Side-chain edits in a nanobody directed at a Myb/SANT-like protein

The target was putative alcohol dehydrogenase transcription factor Myb/SANT-like-containing protein 1 from Pleocyemata, possibly a single domain of it.

Target sequence: MSVPPSATDQGNVHWSREETMVLIELYRQHPCLWNVKVDMYRDRDKRAAALRQITEDMNRSGTTVTTSDVKRKIESLRNQHRRELRKMQK

Starting nanobody, numbered sequentially along the chain: EVQLVESGGGLVQPGGSLRLSCAASGGDTNMNIAGWFRQAPGKEREFVAAINTDYGQIAYADSVKGRFTISADNSKNTAYLQMNSLKPEDTAVYYCAKENPDFDWDWGQGTLVTVSS

Folding the sequences together gives this model.
Amino acid sequence: MSVPPSATDQGNVHWSREETMVLIELYRQHPCLWNVKVDMYRDRDKRAAALRQITEDMNRSGTTVTTSDVKRKIESLRNQHRRELRKMQK
Amino acid sequence: EVQLVESGGGLVQPGGSLRLSCAASGGDTNMNIAGWFRQAPGKEREFVAAINTDYGQIAYADSVKGRFTISADNSKNTAYLQMNSLKPEDTAVYYCAKENPDFDWDWGQGTLVTVSS
């Protein structure tokens, strides 16, 4: 059982490689969070529900994170992806 | 705190064109996920267009497909809406929006577009 990653660290949660790969897969399963072509993308309530579902699924597998931790990690992964794309285009 | 400033609105005849710009400054200025919305008098704000530059994804409302083009230049923190073949029903205040890290929208103050013969 892993130690909760975020409770006392001001939202600077350390994500293991394994936890990060699980999050990426869960994120991919919710197109309303990333696919502007899906009508649900513009629906605030459906996006909020998707983030809660990801949080519940992460915590079911033994991780302890909040929805804020999930949002922050997804944004971090988006920024890393953007930086790597820019490097490849040079 | 991010500020979004729209420009390029004005009065135009039917069949005319306008190009709207939206510049982000302050806080989180990335325009990777941006959109345009509009609100006519007495109506609810409605979606016009959105772009996600991370995946090259663009979506339009049915009423503007083929006439409007959204784009973004992230080196300038700016999104654009090219509006062609304008119709009187396109008359509205146009709002720029960007997705913020909390998965919600930050909004500009709007720019008025009037299409009138």

All structures and effects on binding described here were computed, and none has been tested experimentally.

Bearing Asn32→Leu and Phe103→Leu, the binder was predicted to bind less strongly than the starting design, which remained the reference. Asn32, in CDR1, had rested against target Arg82. Phe103, in CDR3, had lain among target Leu51, Lys71, Ile74 and Arg78, its backbone hydrogen-bonded to Arg47. The variant could not be placed reliably, so neither leucine's contacts were known.

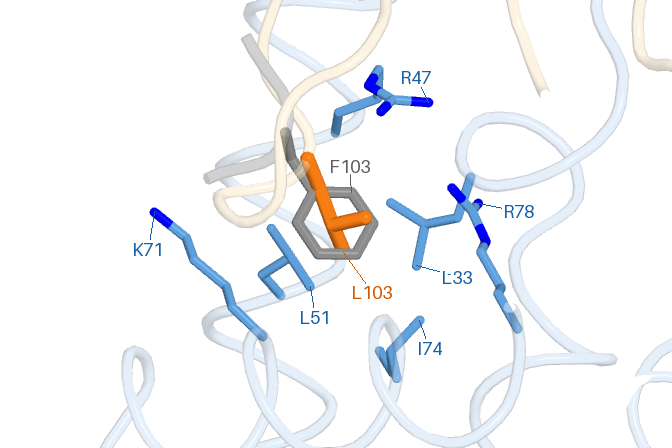
Phe103→Leu near target Leu51, Lys71, Ile74 and Arg78, with the old side chain gray, the new one orange and target residues blue. These views use one predicted model apiece and draw its polar contacts as dashes; some don't hold up in repeat predictions, and the text doesn't count them.

Predicted binding strength for the Glu99→Gln and Phe103→Asp variant was far lower than for the reference. Glu99, in CDR3, had formed salt bridges with target Arg47 and Arg78. No dependable complex emerged, but neutralizing this acid and putting a charge in the ring's largely nonpolar surroundings could each have been costly.

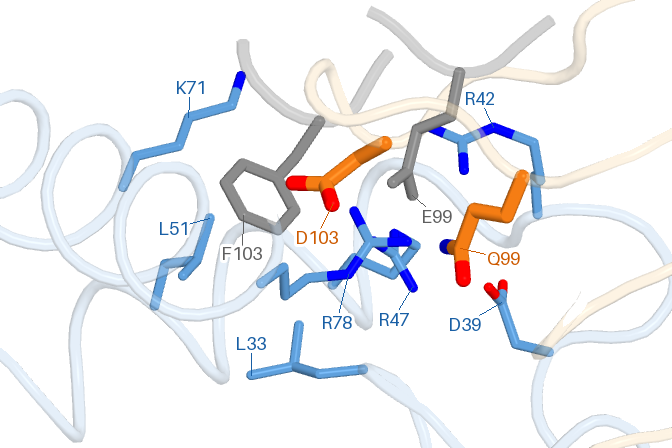
Phe103→Asp and Glu99→Gln with target Arg47, Leu51, Lys71 and Arg78.

The Asn32→His and Tyr55→Leu form was predicted to grip the target more tightly and became the reference. His32 exchanged the contact with target Arg82 for a hydrogen bond to Glu75 and packing against Arg78. In CDR2, Tyr55 had only grazed target Trp34, whereas Leu55 nestled against Trp34, Leu85, Arg86, Met88 and Gln89, with a backbone hydrogen bond to Gln89. A branched aliphatic group plausibly suited this hydrophobic patch, although either edit could have supplied the gain.

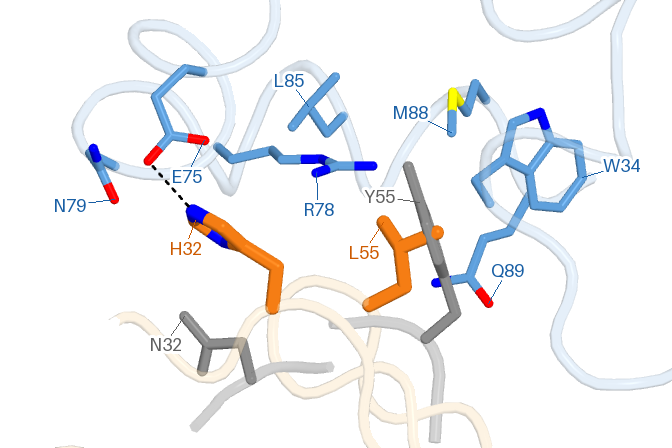
Tyr55→Leu and Asn32→His with target Trp34, Glu75, Arg78, Leu85, Met88 and Gln89.

Modeled binding by the Asp102→Tyr and Phe103→Asp variant trailed far behind the reference. Asp102, in CDR3, had only brushed target Lys71 in the reference, so losing the well-packed ring beside it seemed the likelier cause. The variant's position was too uncertain to confirm this.

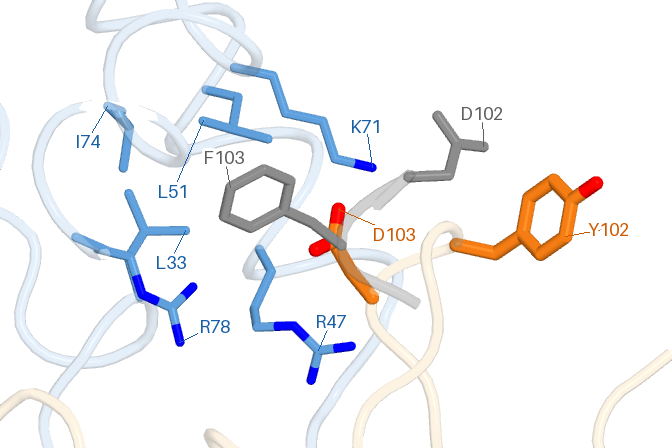
Phe103→Asp and Asp102→Tyr with target Arg47, Leu51, Lys71 and Ile74.

The Phe103→Glu and Trp105→Ser variant was expected to bind much worse. Trp105, in CDR3, had lain against target Met40 and Arg47 and hydrogen-bonded to the Met40 backbone. No reliable arrangement was found, perhaps because neither an acid nor a small hydroxyl could replace a broad aromatic surface.

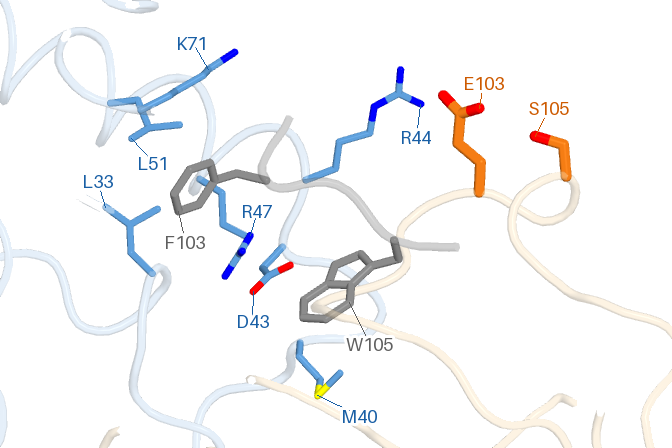
Phe103→Glu and Trp105→Ser, overlaid on the earlier design's pose, with target Met40, Arg47, Leu51 and Lys71.

After Leu55→Thr and Glu99→His, the binder was predicted to bind more loosely. The shorter, more polar Thr55 kept no stable contact, and His99 gave up the arginine salt bridges, merely skimming target Leu33 and Arg47. New packing elsewhere, including binder Ile33 against target Trp34 and binder Gln57 against target Val36, apparently did not compensate.

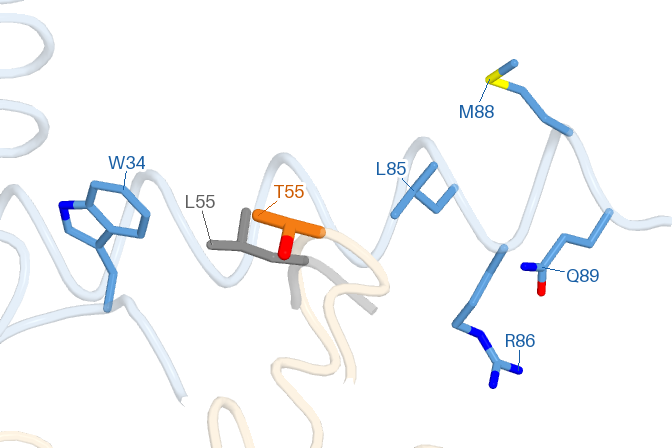
Leu55→Thr with target Trp34, Leu85, Arg86, Met88 and Gln89.

With Ile33→Tyr and Phe103→Tyr, the binder was computed to bind far less strongly. Ile33, in CDR1, had lightly touched target Leu33, Trp34, Val36, Met40 and Arg78. A bulky ring there might have crowded the interface, or the added hydroxyl at 103 might have suited its pocket poorly. Without a trustworthy complex, these possibilities could not be separated.

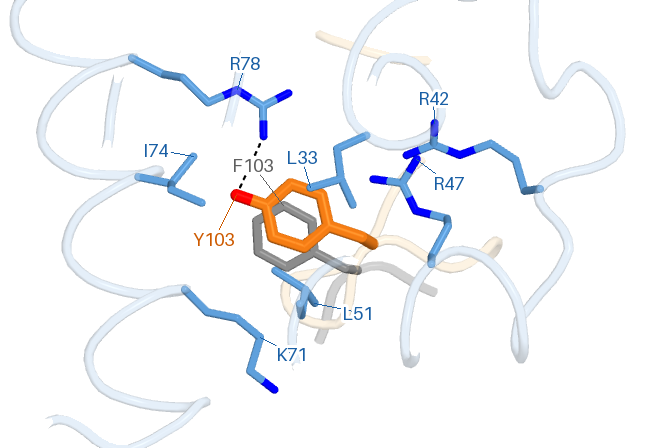
Phe103→Tyr with target Leu33, Leu51, Lys71, Ile74 and Arg78.

Estimated binding strength for the His32→Pro and Asp54→Asn variant was lower than for the reference. Pro32, unable to donate a hydrogen bond, lost histidine's contacts with target Glu75 and Arg78. Asp54, in CDR2, had packed against target Arg78 and formed a salt bridge with Arg82. Asn54 still touched Arg82, hydrogen-bonded to the Arg78 backbone and kept its own backbone bond to Arg86, but lacked the complementary charge.

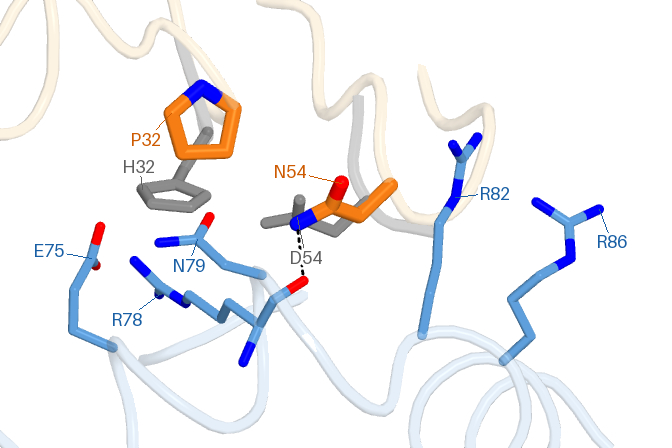
Asp54→Asn and His32→Pro with target Glu75, Arg78, Arg82 and Arg86.

The Asp54→Lys and Leu55→Phe form gripped the target less tightly in the prediction. Lys54 abandoned the target arginines to pack against and hydrogen-bond with His81. Phe55 retained most of leucine's contacts, losing target Arg86 but reaching Tyr27, so the charge reversal seemed the more probable cause. Binder Asp28 also ceased to lie near the like-charged target Glu75, which did not rescue the variant.

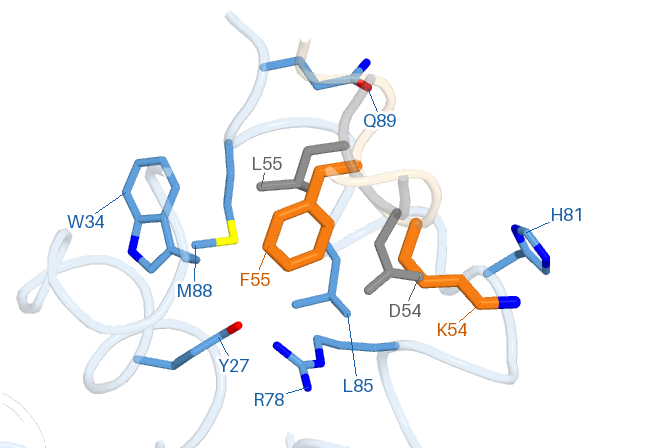
Leu55→Phe and Asp54→Lys with target Tyr27, Trp34, Arg78, His81 and Leu85.

Predicted binding by the Asn52→Asp and Ile58→Leu variant fell short of the reference. Asn52, in CDR2, had hydrogen-bonded to the backbone of target Trp34, while Asp52 only grazed Trp34 and Val36. Losing the amide donor could explain the decline, since position 58 made little contact with either side chain.

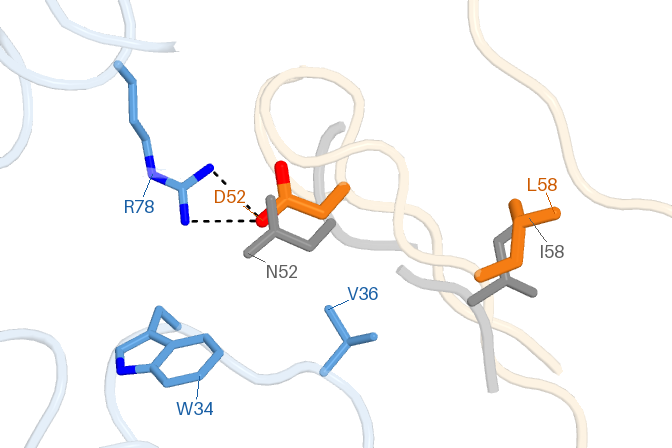
Asn52→Asp and Ile58→Leu with target Trp34, Val36 and Arg78.

The Asp54→Ser and Ala59→Met variant was also predicted to bind worse. Ser54 lost the salt bridge to target Arg82 and the backbone bond to Arg86, and scarcely reached Arg78. Met59, in CDR2, lay against target Val36 and Lys37 just as alanine had, and binder Phe47, in the framework, gained contact with target Tyr41. The missing acid again offered the simplest explanation.

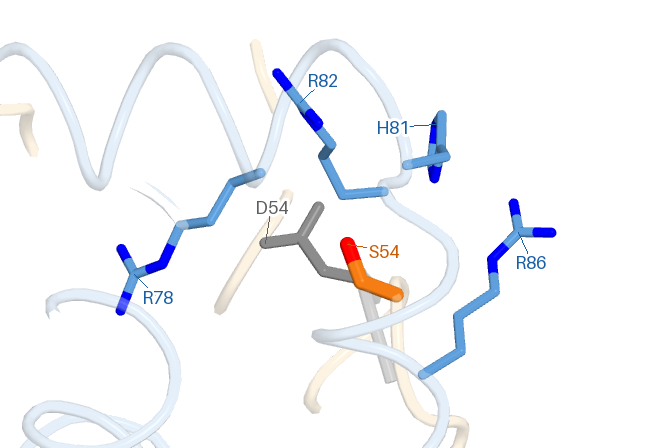
Asp54→Ser with target Arg78, His81, Arg82 and Arg86.

After Leu55→Ala and Phe103→Trp, the modeled binder bound much more loosely. Ala55 made no lasting contact, presumably being too short for the patch around target Trp34. Trp103 stayed in its pocket, adding contact with target Leu33 and a hydrogen bond to Glu75 but losing Leu51. Binder Asp28 again lost its proximity to Glu75. The loss at 55 left tryptophan's own effect unresolved.

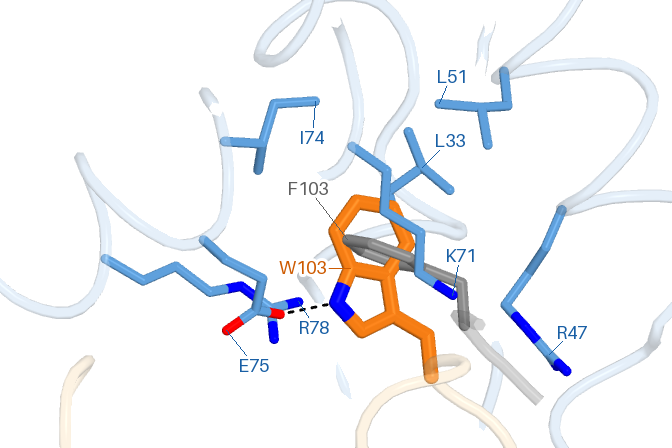
Phe103→Trp with target Leu33, Leu51, Lys71, Ile74, Glu75 and Arg78.

Bearing Asp102→Leu and Phe103→Leu, the binder was expected to bind far less strongly and could not be positioned with any certainty. The edits removed an acid near target Lys71 and the ring beside Leu51 and Ile74. Together with the earlier Leu103 variant, this suggested that hydrophobicity alone was insufficient at 103.

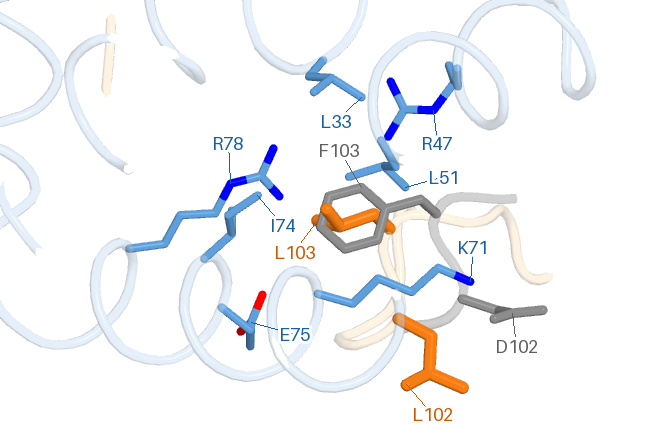
Phe103→Leu and Asp102→Leu with target Leu51, Lys71, Ile74 and Arg78.

Computed binding strength for the Gly35→Asn and Phe103→Ile variant was far below that of the reference. Ile103 still packed against target Leu51, Lys71 and Ile74, but lost Arg78 and the backbone bond to Arg47, suggesting an incomplete fit. In CDR1, the glancing contact of Gly35 with target Met40 gave way to equally faint contacts of Asn35 with Tyr41 and Arg42.

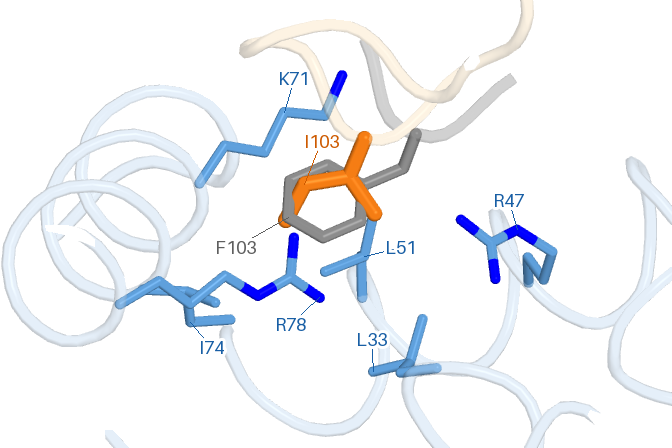
Phe103→Ile with target Arg47, Leu51, Lys71, Ile74 and Arg78.

The Ile33→Leu and Pro101→Arg form was predicted to grip more tightly and replaced the reference. Binder Leu33 kept isoleucine's light contacts and also brushed target Arg47. In CDR3, Pro101 had grazed target Lys71, and Arg101 additionally approached Glu75. Charge attraction may have helped, but such faint contacts did not clearly explain the gain.

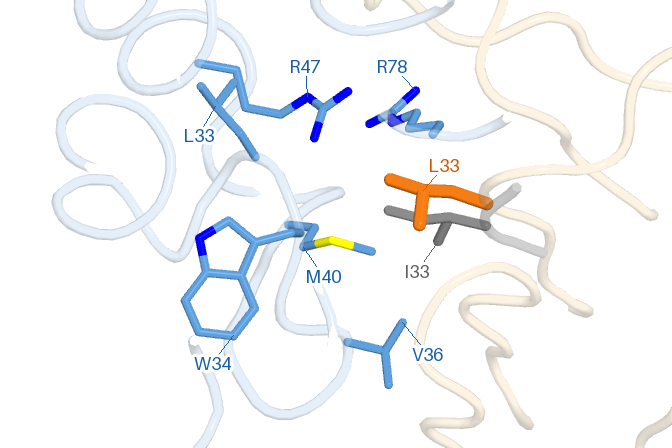
Ile33→Leu with target Leu33, Trp34, Val36, Met40, Arg47 and Arg78.

Modeled binding by the Asn30→Arg and Met31→Phe variant surpassed that of the reference, and both CDR1 edits were kept. Asn30 had hydrogen-bonded to target Glu75, whereas Arg30 bonded to Asn79. Binder Arg101 now packed against Glu75 and formed a salt bridge with it, a plausible indirect source of the gain. Neither Met31 nor Phe31 touched the target consistently.

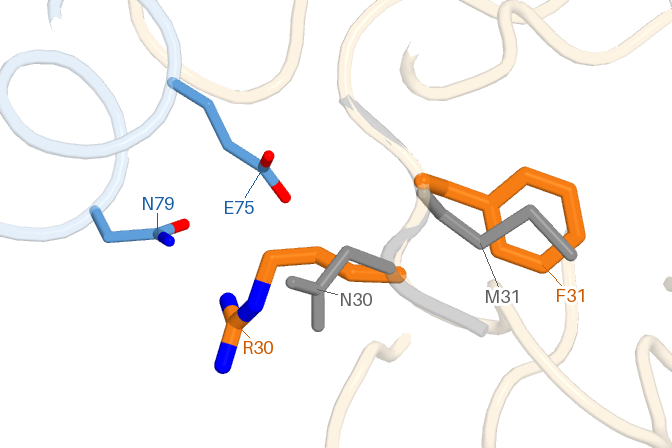
Asn30→Arg and Met31→Phe with target Glu75 and Asn79.

This variant, carrying Asn30→Arg, Met31→Phe, Asn32→His, Ile33→Leu, Tyr55→Leu and Pro101→Arg, was the best overall. Its interface was modeled with confidence, and its predicted binding was far stronger than that of the starting design.

Final sequence: EVQLVESGGGLVQPGGSLRLSCAASGGDTRFHLAGWFRQAPGKEREFVAAINTDLGQIAYADSVKGRFTISADNSKNTAYLQMNSLKPEDTAVYYCAKENRDFDWDWGQGTLVTVSS

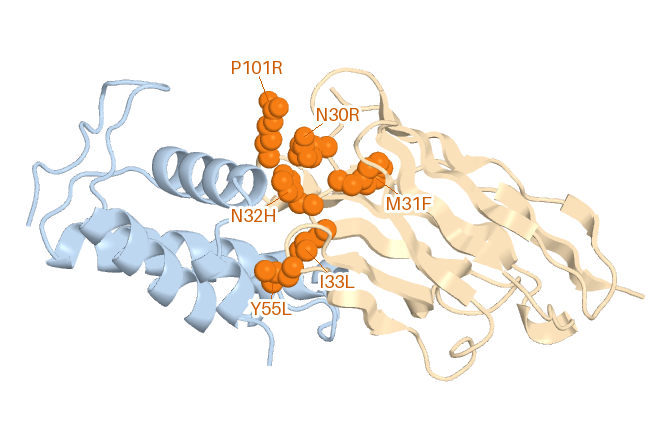
The whole final complex, with the target pale blue, the binder pale orange and side chains that differ from the start as orange spheres.

Because edits always came in pairs, individual preferences remained inferences. The predictions favored two hydrophobic anchors on the binder: Phe103 among target Leu51, Lys71, Ile74 and Arg78, and Leu55 on the patch formed by target Trp34, Leu85 and Met88. Binder Trp105 added an aromatic surface against target Met40 and Tyr41, while Ala50 and Ala59 sufficed beside target Val36.

Around these anchors, the predictions favored matched charges and hydrogen bonds. Binder Glu99 paired with target Arg47 and Arg78, Asp104 with Arg44, and Asp54 with Arg82 or, in the final complex, Arg78. Binder Arg101 complemented target Glu75, Arg30 and His32 finally both bonded to target Asn79, and the Asn52 amide engaged the target Trp34 backbone. The changes to avoid, on this computed evidence, were replacing Phe103, shortening Leu55, removing the acid at 54 or 99, and turning Asn52 into an acid.